Researcher: The target is a bacterial pyridoxamine 5'-phosphate oxidase, and the binder is a 94-residue miniprotein.

Target: MTIPPFEALSGDLTVDFPEYLDPPEDPIPLLASRVKRAMRVGVREPLAMTLATASETGQPSVRTMVISEVSDRGIIFATHSTSRKGRELAANPCAAALLYWRETSEQIAIRGRIDRLPDETARQLWSARPLFTHAMSTASRQSQPLMDVERLRSVARGFAQMAPLDKPATYTGYELIADEVEFWANGRERLHERLLYRWSGASWAISRLQP

Starting binder: MLRFERLMQFMEDLVQNLPGWTPEQKAMFRKLIALSKELYQIQKEDAEEDEFDEVEAEVIEFVVHVAKSFFKYRLDKKTQKKATKLLEEFVANN

The two are predicted to dock like this:
């Protein structure tokens, strides 16, 4: 029997959701506030998201990413334009992101369109990365087969001594501009609280969804 | 001679013959050469035969990028400018 250590060592962290009954007009400041709260209360990896992209024909793919920043319109992240997700975003600039915080029983789903950010922004994101990440971000053939993990790790440790590195040309910043945001909380007595924001073109339409 | 092998020979000639390196800089650049050879071997072993040209091109691009970064961040300005110019001329002609 295996019990995940985190679940065995902690109970649910209790947080409130007053916005469910008294929602703000703009979900983006609420998203930013929730990320800050998640950090403060000890959610592990609160900026980790599952990012869904799709091919030009609609075939989906997903992966875990780290959000670089909550922007005024959504979220910012960076990845290589040559990766599967980078190629899918170029051909089909739509994405969805899910943040799932087990410790507080919360989810935030964000859907929208992708803008490719200017290269200067990508350079700023690159420079803010821990130096040891520079080599692996450029050396790895992302989404390619890997037969010998330890051999690559050894090479990567060697290249880490070469940091800092300039940003590679393929390292690209993206903004997911939200047109839909859903805040989900595990409500009392099995009544899950779901607060949905949908952009109408001029303002956010707000609704509560059944569980 | 493969393009990658020509790059490795160029880099060895550069560290041997271009003046302006400290002993520590030479040692670290020679380590970069060794790591580059090992990376190429790993990527080639993980690839299908019809991918070998692409793998070589990608590894060359990566190694050139790291070498330029090395020149920029570790060499003095005079040596950096000479090394970068020579590497860029090599890439353009190969």
């Amino acid at each position: 029997m295996t019990i995940p250590p985190f679940e065995a060592l902690s109970g649910d962290l209790t947080v409130d959701f007053p916005e469910y009954l008294d929602p703000p007009e703009d979900p983006i400041p609420l998203l930013a506030s929730r990320v800050k709260r998640a950090m403060r209360v000890g959610v592990r990896e609160p900026l980790a998201m599952t990012l869904a992209t799709a091919s030009e024909t609609g075939q989906p793919s997903v992966r875990t990413m780290v959000i670089s920043e909550v922007s005024d319109r959504g979220i910012i992240f960076a990845t290589h334009s040559t990766s599967r997700k980078g190629r899918e975003l170029a051909a089909n600039p739509c994405a969805a992101a899910l943040l799932y915080w087990r410790e507080t029983s919360e989810q935030i789903a964000i859907r929208g369109r992708i803008d490719r950010l200017p290269d200067e922004t990508a350079r700023q994101l690159w420079s803010a990365r821990p130096l040891f990440t520079h080599a692996m971000s450029t050396a790895s053939r992302q989404s390619q087969p890997l037969m010998d993990v330890e051999r690559l790790r050894s090479v990567a440790r060697g290249f880490a001594q070469m940091a800092p590195l300039d940003k590679p040309a393929t390292y690209t910043g993206y903004e997911l501009i939200a047109d839909e945001v859903e805040f989900w909380a595990n409500g009392r007595e099995r009544l899950h609280e779901r607060l949905l924001y949908r952009w109408s073109g001029a303002s956010w339409a707000i609704s509560r969804l059944q569980p | 001679m493969l393009r990658f092998e020509r790059l490795m020979q160029f880099m060895e000639d550069l560290v041997q013959n271009l003046p302006g390196w400290t002993p520590e800089q030479k040692a670290m650049f020679r380590k970069l050469i060794a790591l580059s050879k090992e990376l190429y071997q790993i990527q080639k072993e993980d690839a299908e035969e019809d991918e070998f040209d692409e793998v070589e091109a990608e590894v060359i691009e990566f190694v050139v990028h790291v070498a330029k970064s090395f020149f920029k961040y570790r060499l003095d300005k005079k040596t950096q400018k000479k090394a970068t110019k020579l590497l860029e001329e090599f890439v353009a002609n190969n």

What is the site like?

Modeller: It is a helical patch including the target's A139, R151, V155, F159 and M162, flanked by loops carrying R141 to M147 and A163 to P168. The binder meets it with helices 2 and 3. All structures and outcomes here are computed predictions, not measurements. Each design is compared with the template, the best design so far.

Researcher: Does F62S raise, lower or preserve binding?

Modeller: It raises predicted binding greatly and becomes the template. In helix 3, F62 lies against the target's T138, A139 and F159, whereas serine only grazes T138. The binder's L32 loses F159, but its H65 gains K167 and P168. Removing the ring may let the helices settle better.

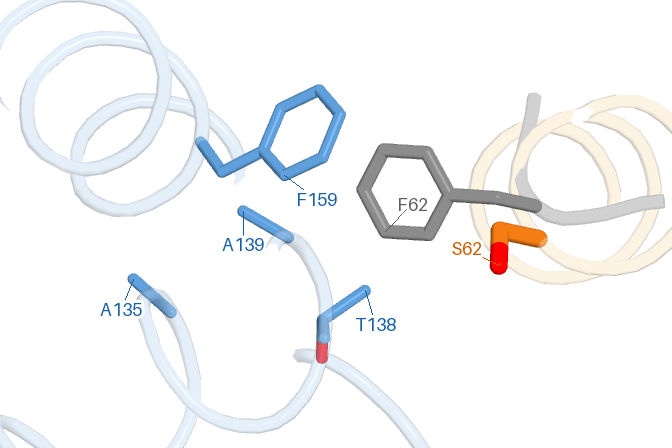
F62S by target residues A135, T138, A139 and F159, with the old side chain gray, the new one orange and the target blue. Here and below, any dashes link polar atoms that lie close in one sampled model; a bond that most other predictions lack is treated as absent in the text.

Researcher: Is binding better after Q43E, or not?

Modeller: It is predicted to be worse. Q43, in helix 2, touches the target's R141 and hydrogen-bonds to the A139 backbone. Glutamate gains a salt bridge with R141 but loses that bond, probably because it lacks the amide's hydrogen donor.

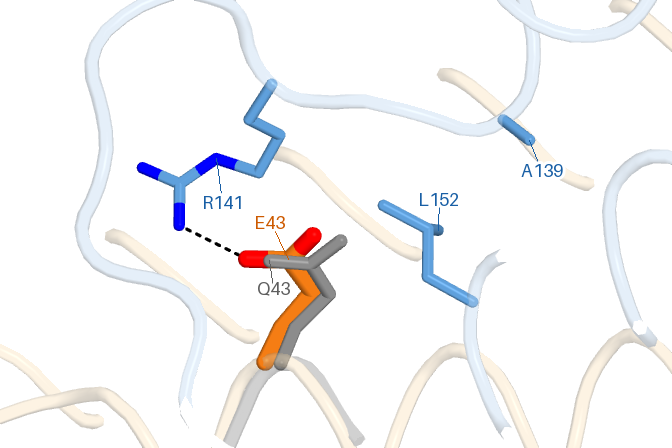
Q43E with target residues A139, R141 and L152.

Researcher: What is the net effect of L32Q?

Modeller: A loss in predicted binding. Leucine on helix 2 rests against the target's M162, which glutamine hardly reaches. A polar amide is probably a poor partner for that greasy side chain.

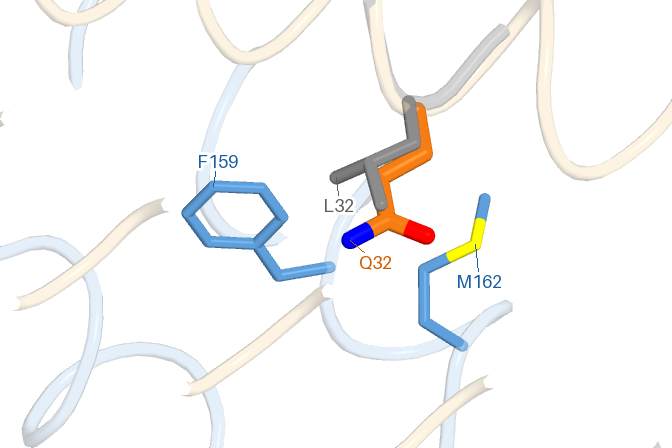
L32Q with target residues F159 and M162.

Researcher: Does E61D strengthen binding?

Modeller: No, predicted binding stays about the same, so the template stands. E61 in helix 3 only brushes the target's A169, and the shorter aspartate has no lasting contact. There seems little to lose.

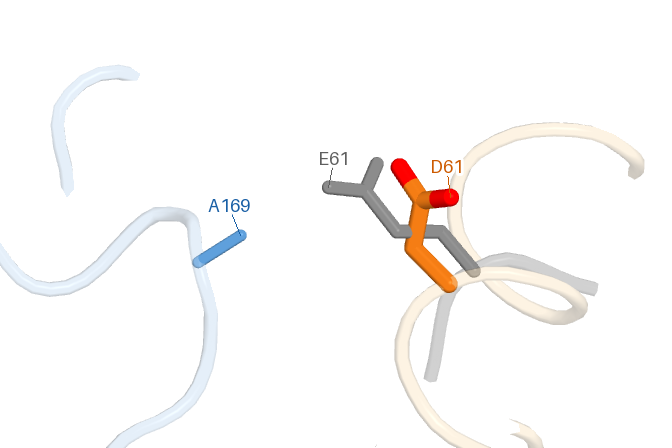
E61D with target residue A169.

Researcher: Suppose I claim Y73E binds better than the template. Do you agree?

Modeller: I disagree; it is predicted to bind far worse. Y73 in helix 3 touches the target's P164 and D166 and hydrogen-bonds to D166. Glutamate keeps only P164, and the binder's H65, K72 and R74 also lose polar links to that loop. Replacing a donor with an acid near D166 plausibly unsettles the region.

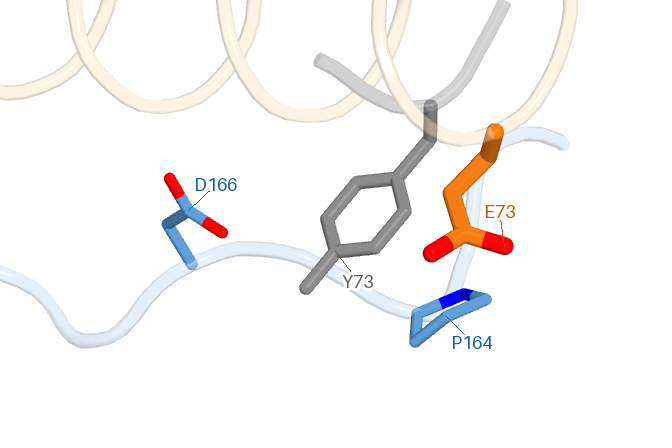
Y73E with target residues P164 and D166.

Researcher: Which way does D50E shift affinity?

Modeller: Neither way, by prediction. Neither acid at this helix 3 position makes a persistent target contact, and the charge is conserved.

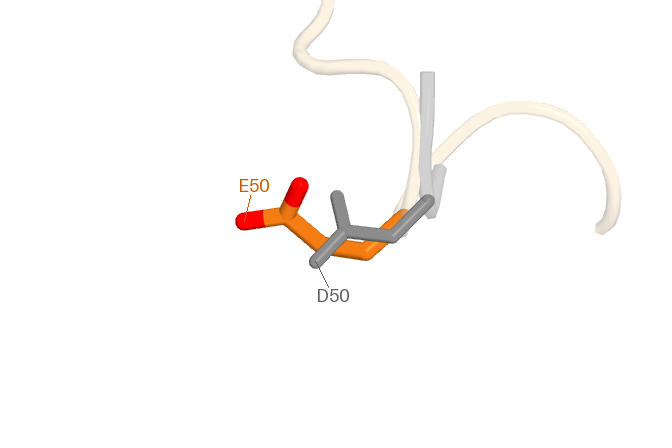
D50E, with no target residue close enough to draw.

Researcher: Does D46S+E61D raise, lower or preserve binding?

Modeller: It raises predicted binding, and both substitutions enter the template. Serine in helix 2 keeps aspartate's hydrogen bond to the target's M147 backbone and its contact with L146, while no longer pressing against P145 and M147. D61 again loses the faint A169 contact, and the binder's E58 now also leans on R141. Since E61D alone is neutral, D46S probably supplies the gain, perhaps because a small, uncharged group fits this loop more easily.

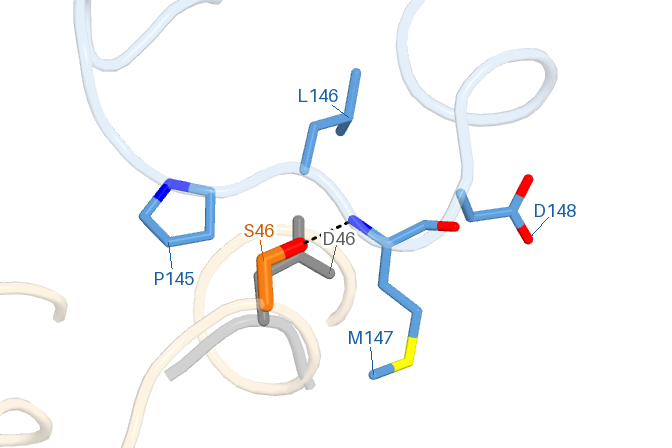
D46S with target residues P145, L146, M147 and D148.

Researcher: Is binding better after I42Q+S46Y, or not?

Modeller: It is far worse in the prediction. On helix 2, Q42 keeps isoleucine's contact with the target's R151 but trades V155 for L152. Y46 spreads over P145 to M147 and bonds to the backbone of D148 instead of M147. Either lost hydrophobic packing or added bulk could be responsible.

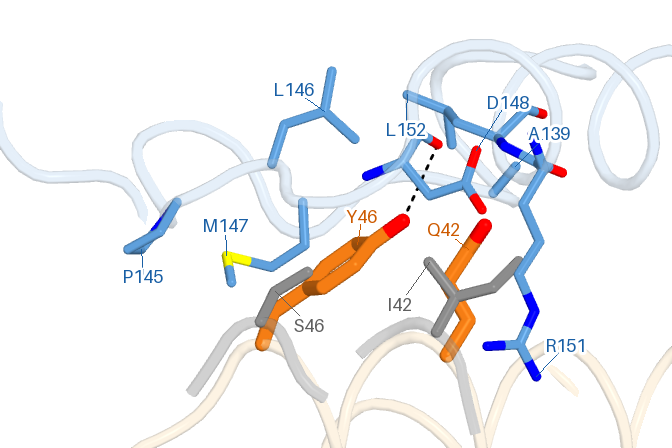
S46Y and I42Q with target residues A139, P145 to D148, R151 and L152.

Researcher: What is the net effect of E58R+S69A?

Modeller: A predicted loss of binding. Both sit in helix 3. R58 gives up the salt bridge with the target's R141 and bonds to the S137 and S140 backbone. A69 still touches L165 but lacks serine's hydroxyl for the D166 backbone, which the binder's H65 also releases. The blame cannot be divided.

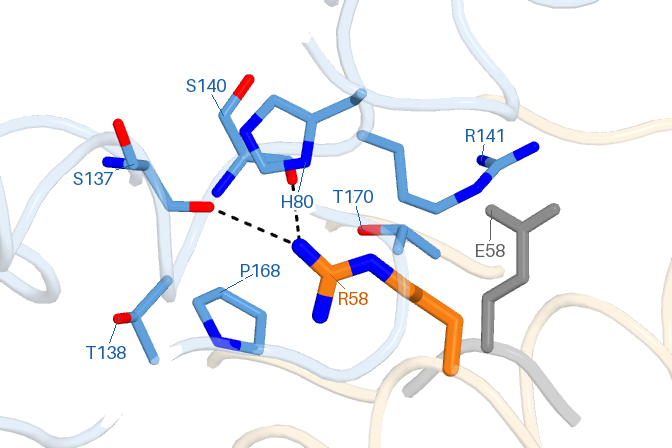
E58R with target residues H80, S137, T138, S140, R141, P168 and T170.

Researcher: Does S69E strengthen binding?

Modeller: No, predicted binding weakens. Glutamate keeps the target's L165, but replaces the backbone hydrogen bond to D166 with a like charge beside it. The binder's H65 also loses K167 and P168. Both replacements at 69 lose that bond, suggesting the hydroxyl is useful.

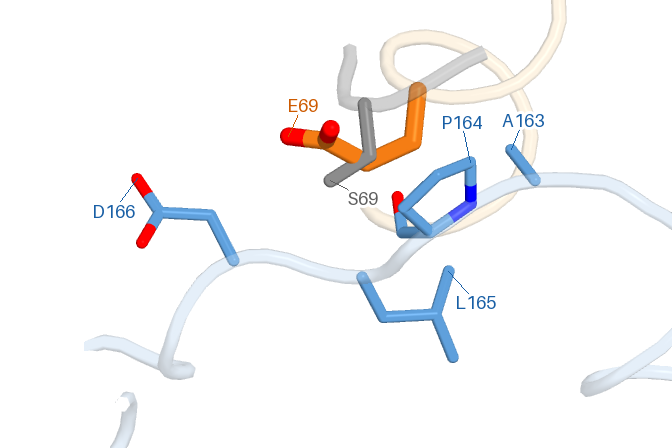
S69E with target residues A163, P164, L165 and D166.

Researcher: My next claim is that E48P binds better than the template. Agreed?

Modeller: No, it is predicted to be about equal. Position 48 is in the loop between helices 2 and 3, where neither residue holds on to the target. The loop appears to tolerate proline's rigidity.

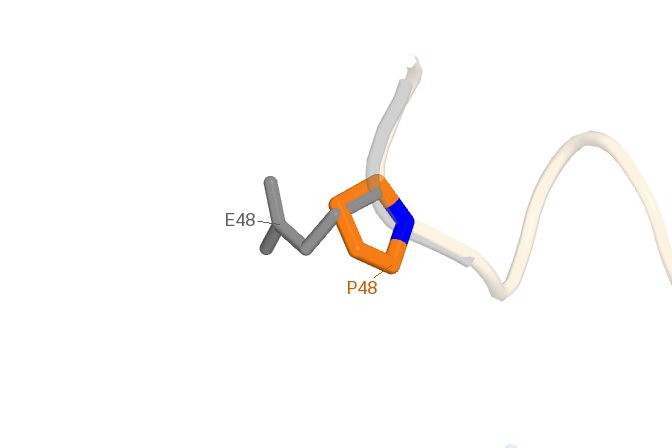
E48P, with no target residue near enough to show.

Researcher: Which way does M28F shift affinity?

Modeller: Downward, by prediction. M28 in helix 2 nestles against the target's M162, while phenylalanine only skims Q161 and M162. A flexible chain may fit here better than a rigid ring, though both are hydrophobic.

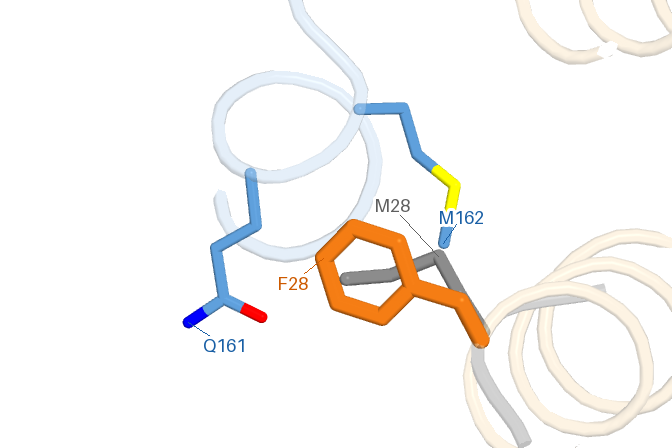
M28F with target residues Q161 and M162.

Researcher: Does E45R raise, lower or preserve binding?

Modeller: It roughly preserves predicted binding and is not kept. E45 in helix 2 forms a salt bridge with the target's R151. Arginine puts a like charge there, but pairs with D148 and touches M147, which may compensate.

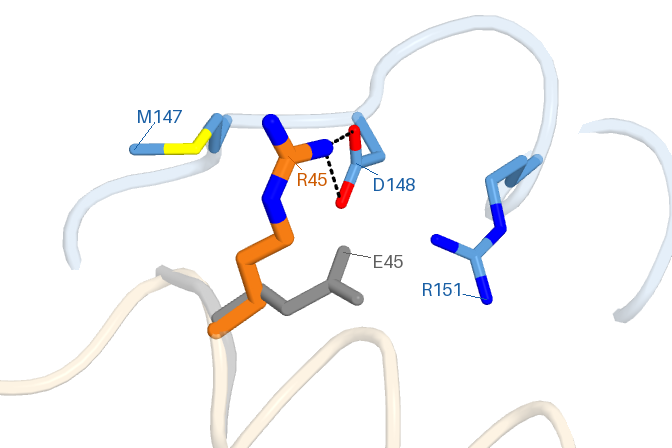
E45R with target residues M147, D148 and R151.

Researcher: Is binding better after Q43V, or not?

Modeller: No, the prediction is far worse. Valine loses both the hydrogen bond to the target's A139 and the R141 contact. Nearby, the binder's L39 loses V155, and S46 loses L146 and M147. Glutamine's long polar side chain may steady this end of helix 2.

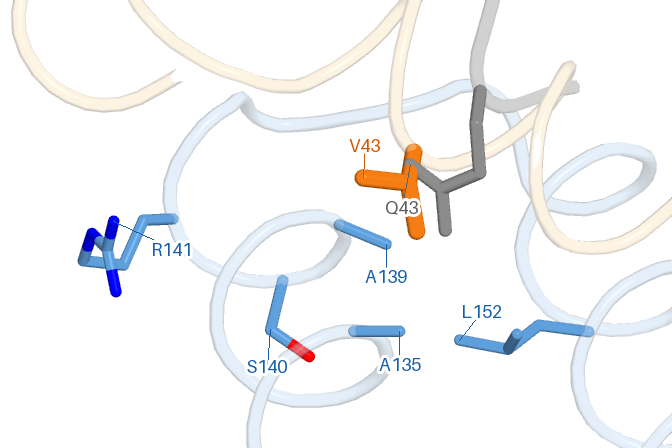
Q43V with target residues A135, A139, S140, R141 and L152.

Researcher: What is the net effect of W21F+Q43A?

Modeller: A large loss in predicted binding. Position 21, in a binder loop, has no stable target contact with either ring. A43 still touches the target's R141 but cannot bond to A139, and the binder's S46 shifts its hydrogen bond from M147 to P145. Q43A fits the pattern at 43, though W21F could contribute through the fold.

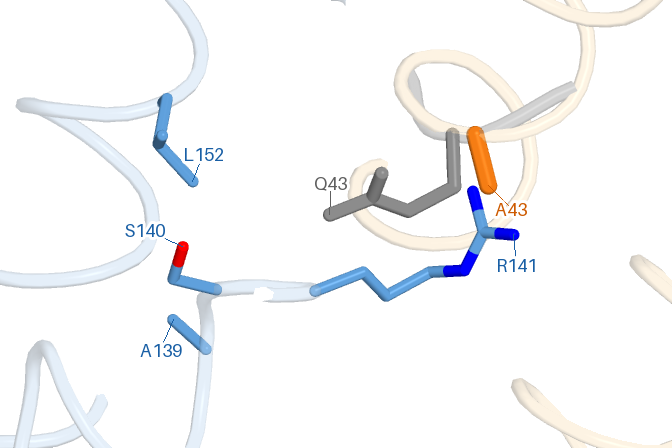
Q43A with target residues A139, S140, R141 and L152.

Researcher: Does S46M strengthen binding?

Modeller: No, predicted binding becomes much weaker. Methionine covers the target's P145, L146 and M147 but loses the M147 backbone bond. Extra nonpolar contact apparently cannot replace a compact hydrogen-bonding group.

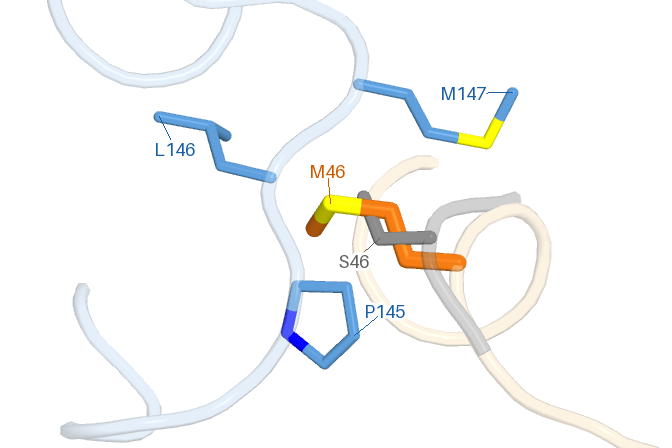
S46M with target residues P145, L146 and M147.

Researcher: I claim S46D+S62F binds better than the template. Agree or disagree?

Modeller: I disagree; predicted binding is far worse. Both positions revert to their starting residues. D46 keeps the bond to the target's M147, and F62 regains its packing with T138, A139 and F159. However, the binder's L39 and Q43 both lose A139, consistent with the ring obstructing their approach, although this pair does not isolate it.

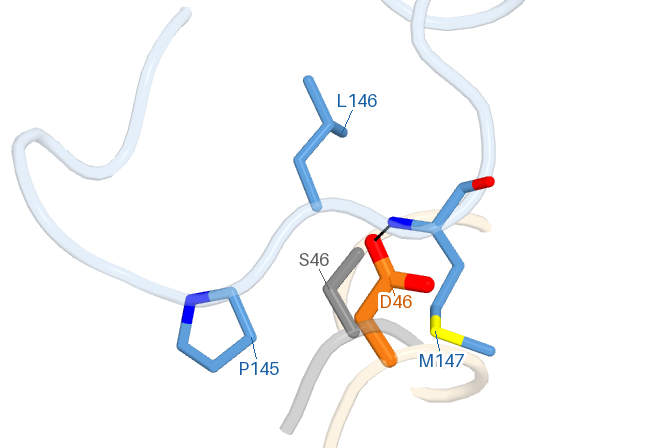
S46D with target residues P145, L146 and M147.

Researcher: Which way does E45D shift affinity?

Modeller: Neither way; predicted affinity is about unchanged, and the template stays. The shorter acid still forms the salt bridge with the target's R151, so reach seems not to be limiting.

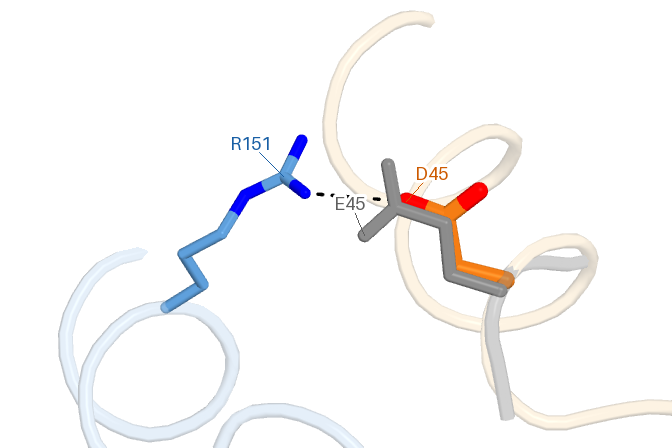
E45D with target residue R151.

Researcher: Which design is best overall?

Modeller: The one carrying D46S+E61D+F62S. It is predicted to bind far better than the start, with a confidently modelled interface.

Final binder: MLRFERLMQFMEDLVQNLPGWTPEQKAMFRKLIALSKELYQIQKESAEEDEFDEVEAEVIDSVVHVAKSFFKYRLDKKTQKKATKLLEEFVANN

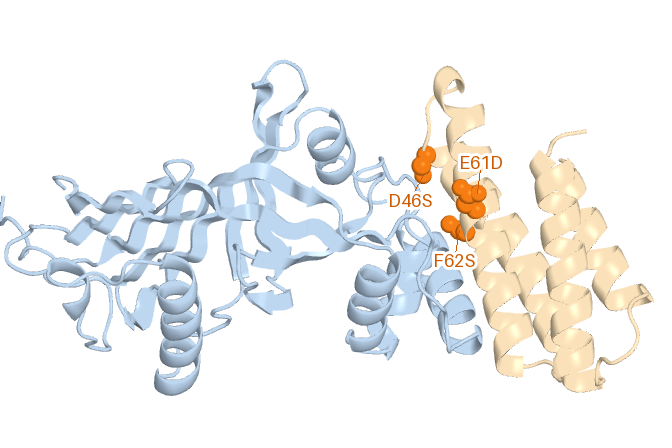
The final complex, target pale blue and binder pale orange, with side chains that differ from the start as orange spheres.

Researcher: What does this target want from a binder?

Modeller: The predictions favor aliphatic side chains along helix 2, with the binder's M28 and L32 against the target's M162. Binder residues L35, L39 and I42 cover the V155 and F159 patch, though none is tested alone.

They also favor well-placed hydrogen bonds: the binder's Q43 to the target's A139 backbone, S46 to the M147 backbone, S69 to the D166 backbone, and Y73 to D166. The binder's E58 pairs with the target's R141, and H65, K72 and R74 help hold the loop around D166. Serine is preferred to phenylalanine at binder position 62, despite touching less, while 45, 48, 50 and 61 tolerate the substitutions tried.

On the binder, the predictions argue against bulk at 46, rings at 28 and 62, a polar residue at 32, losing the amide at 43, and acids at 69 or 73, next to the target's D166.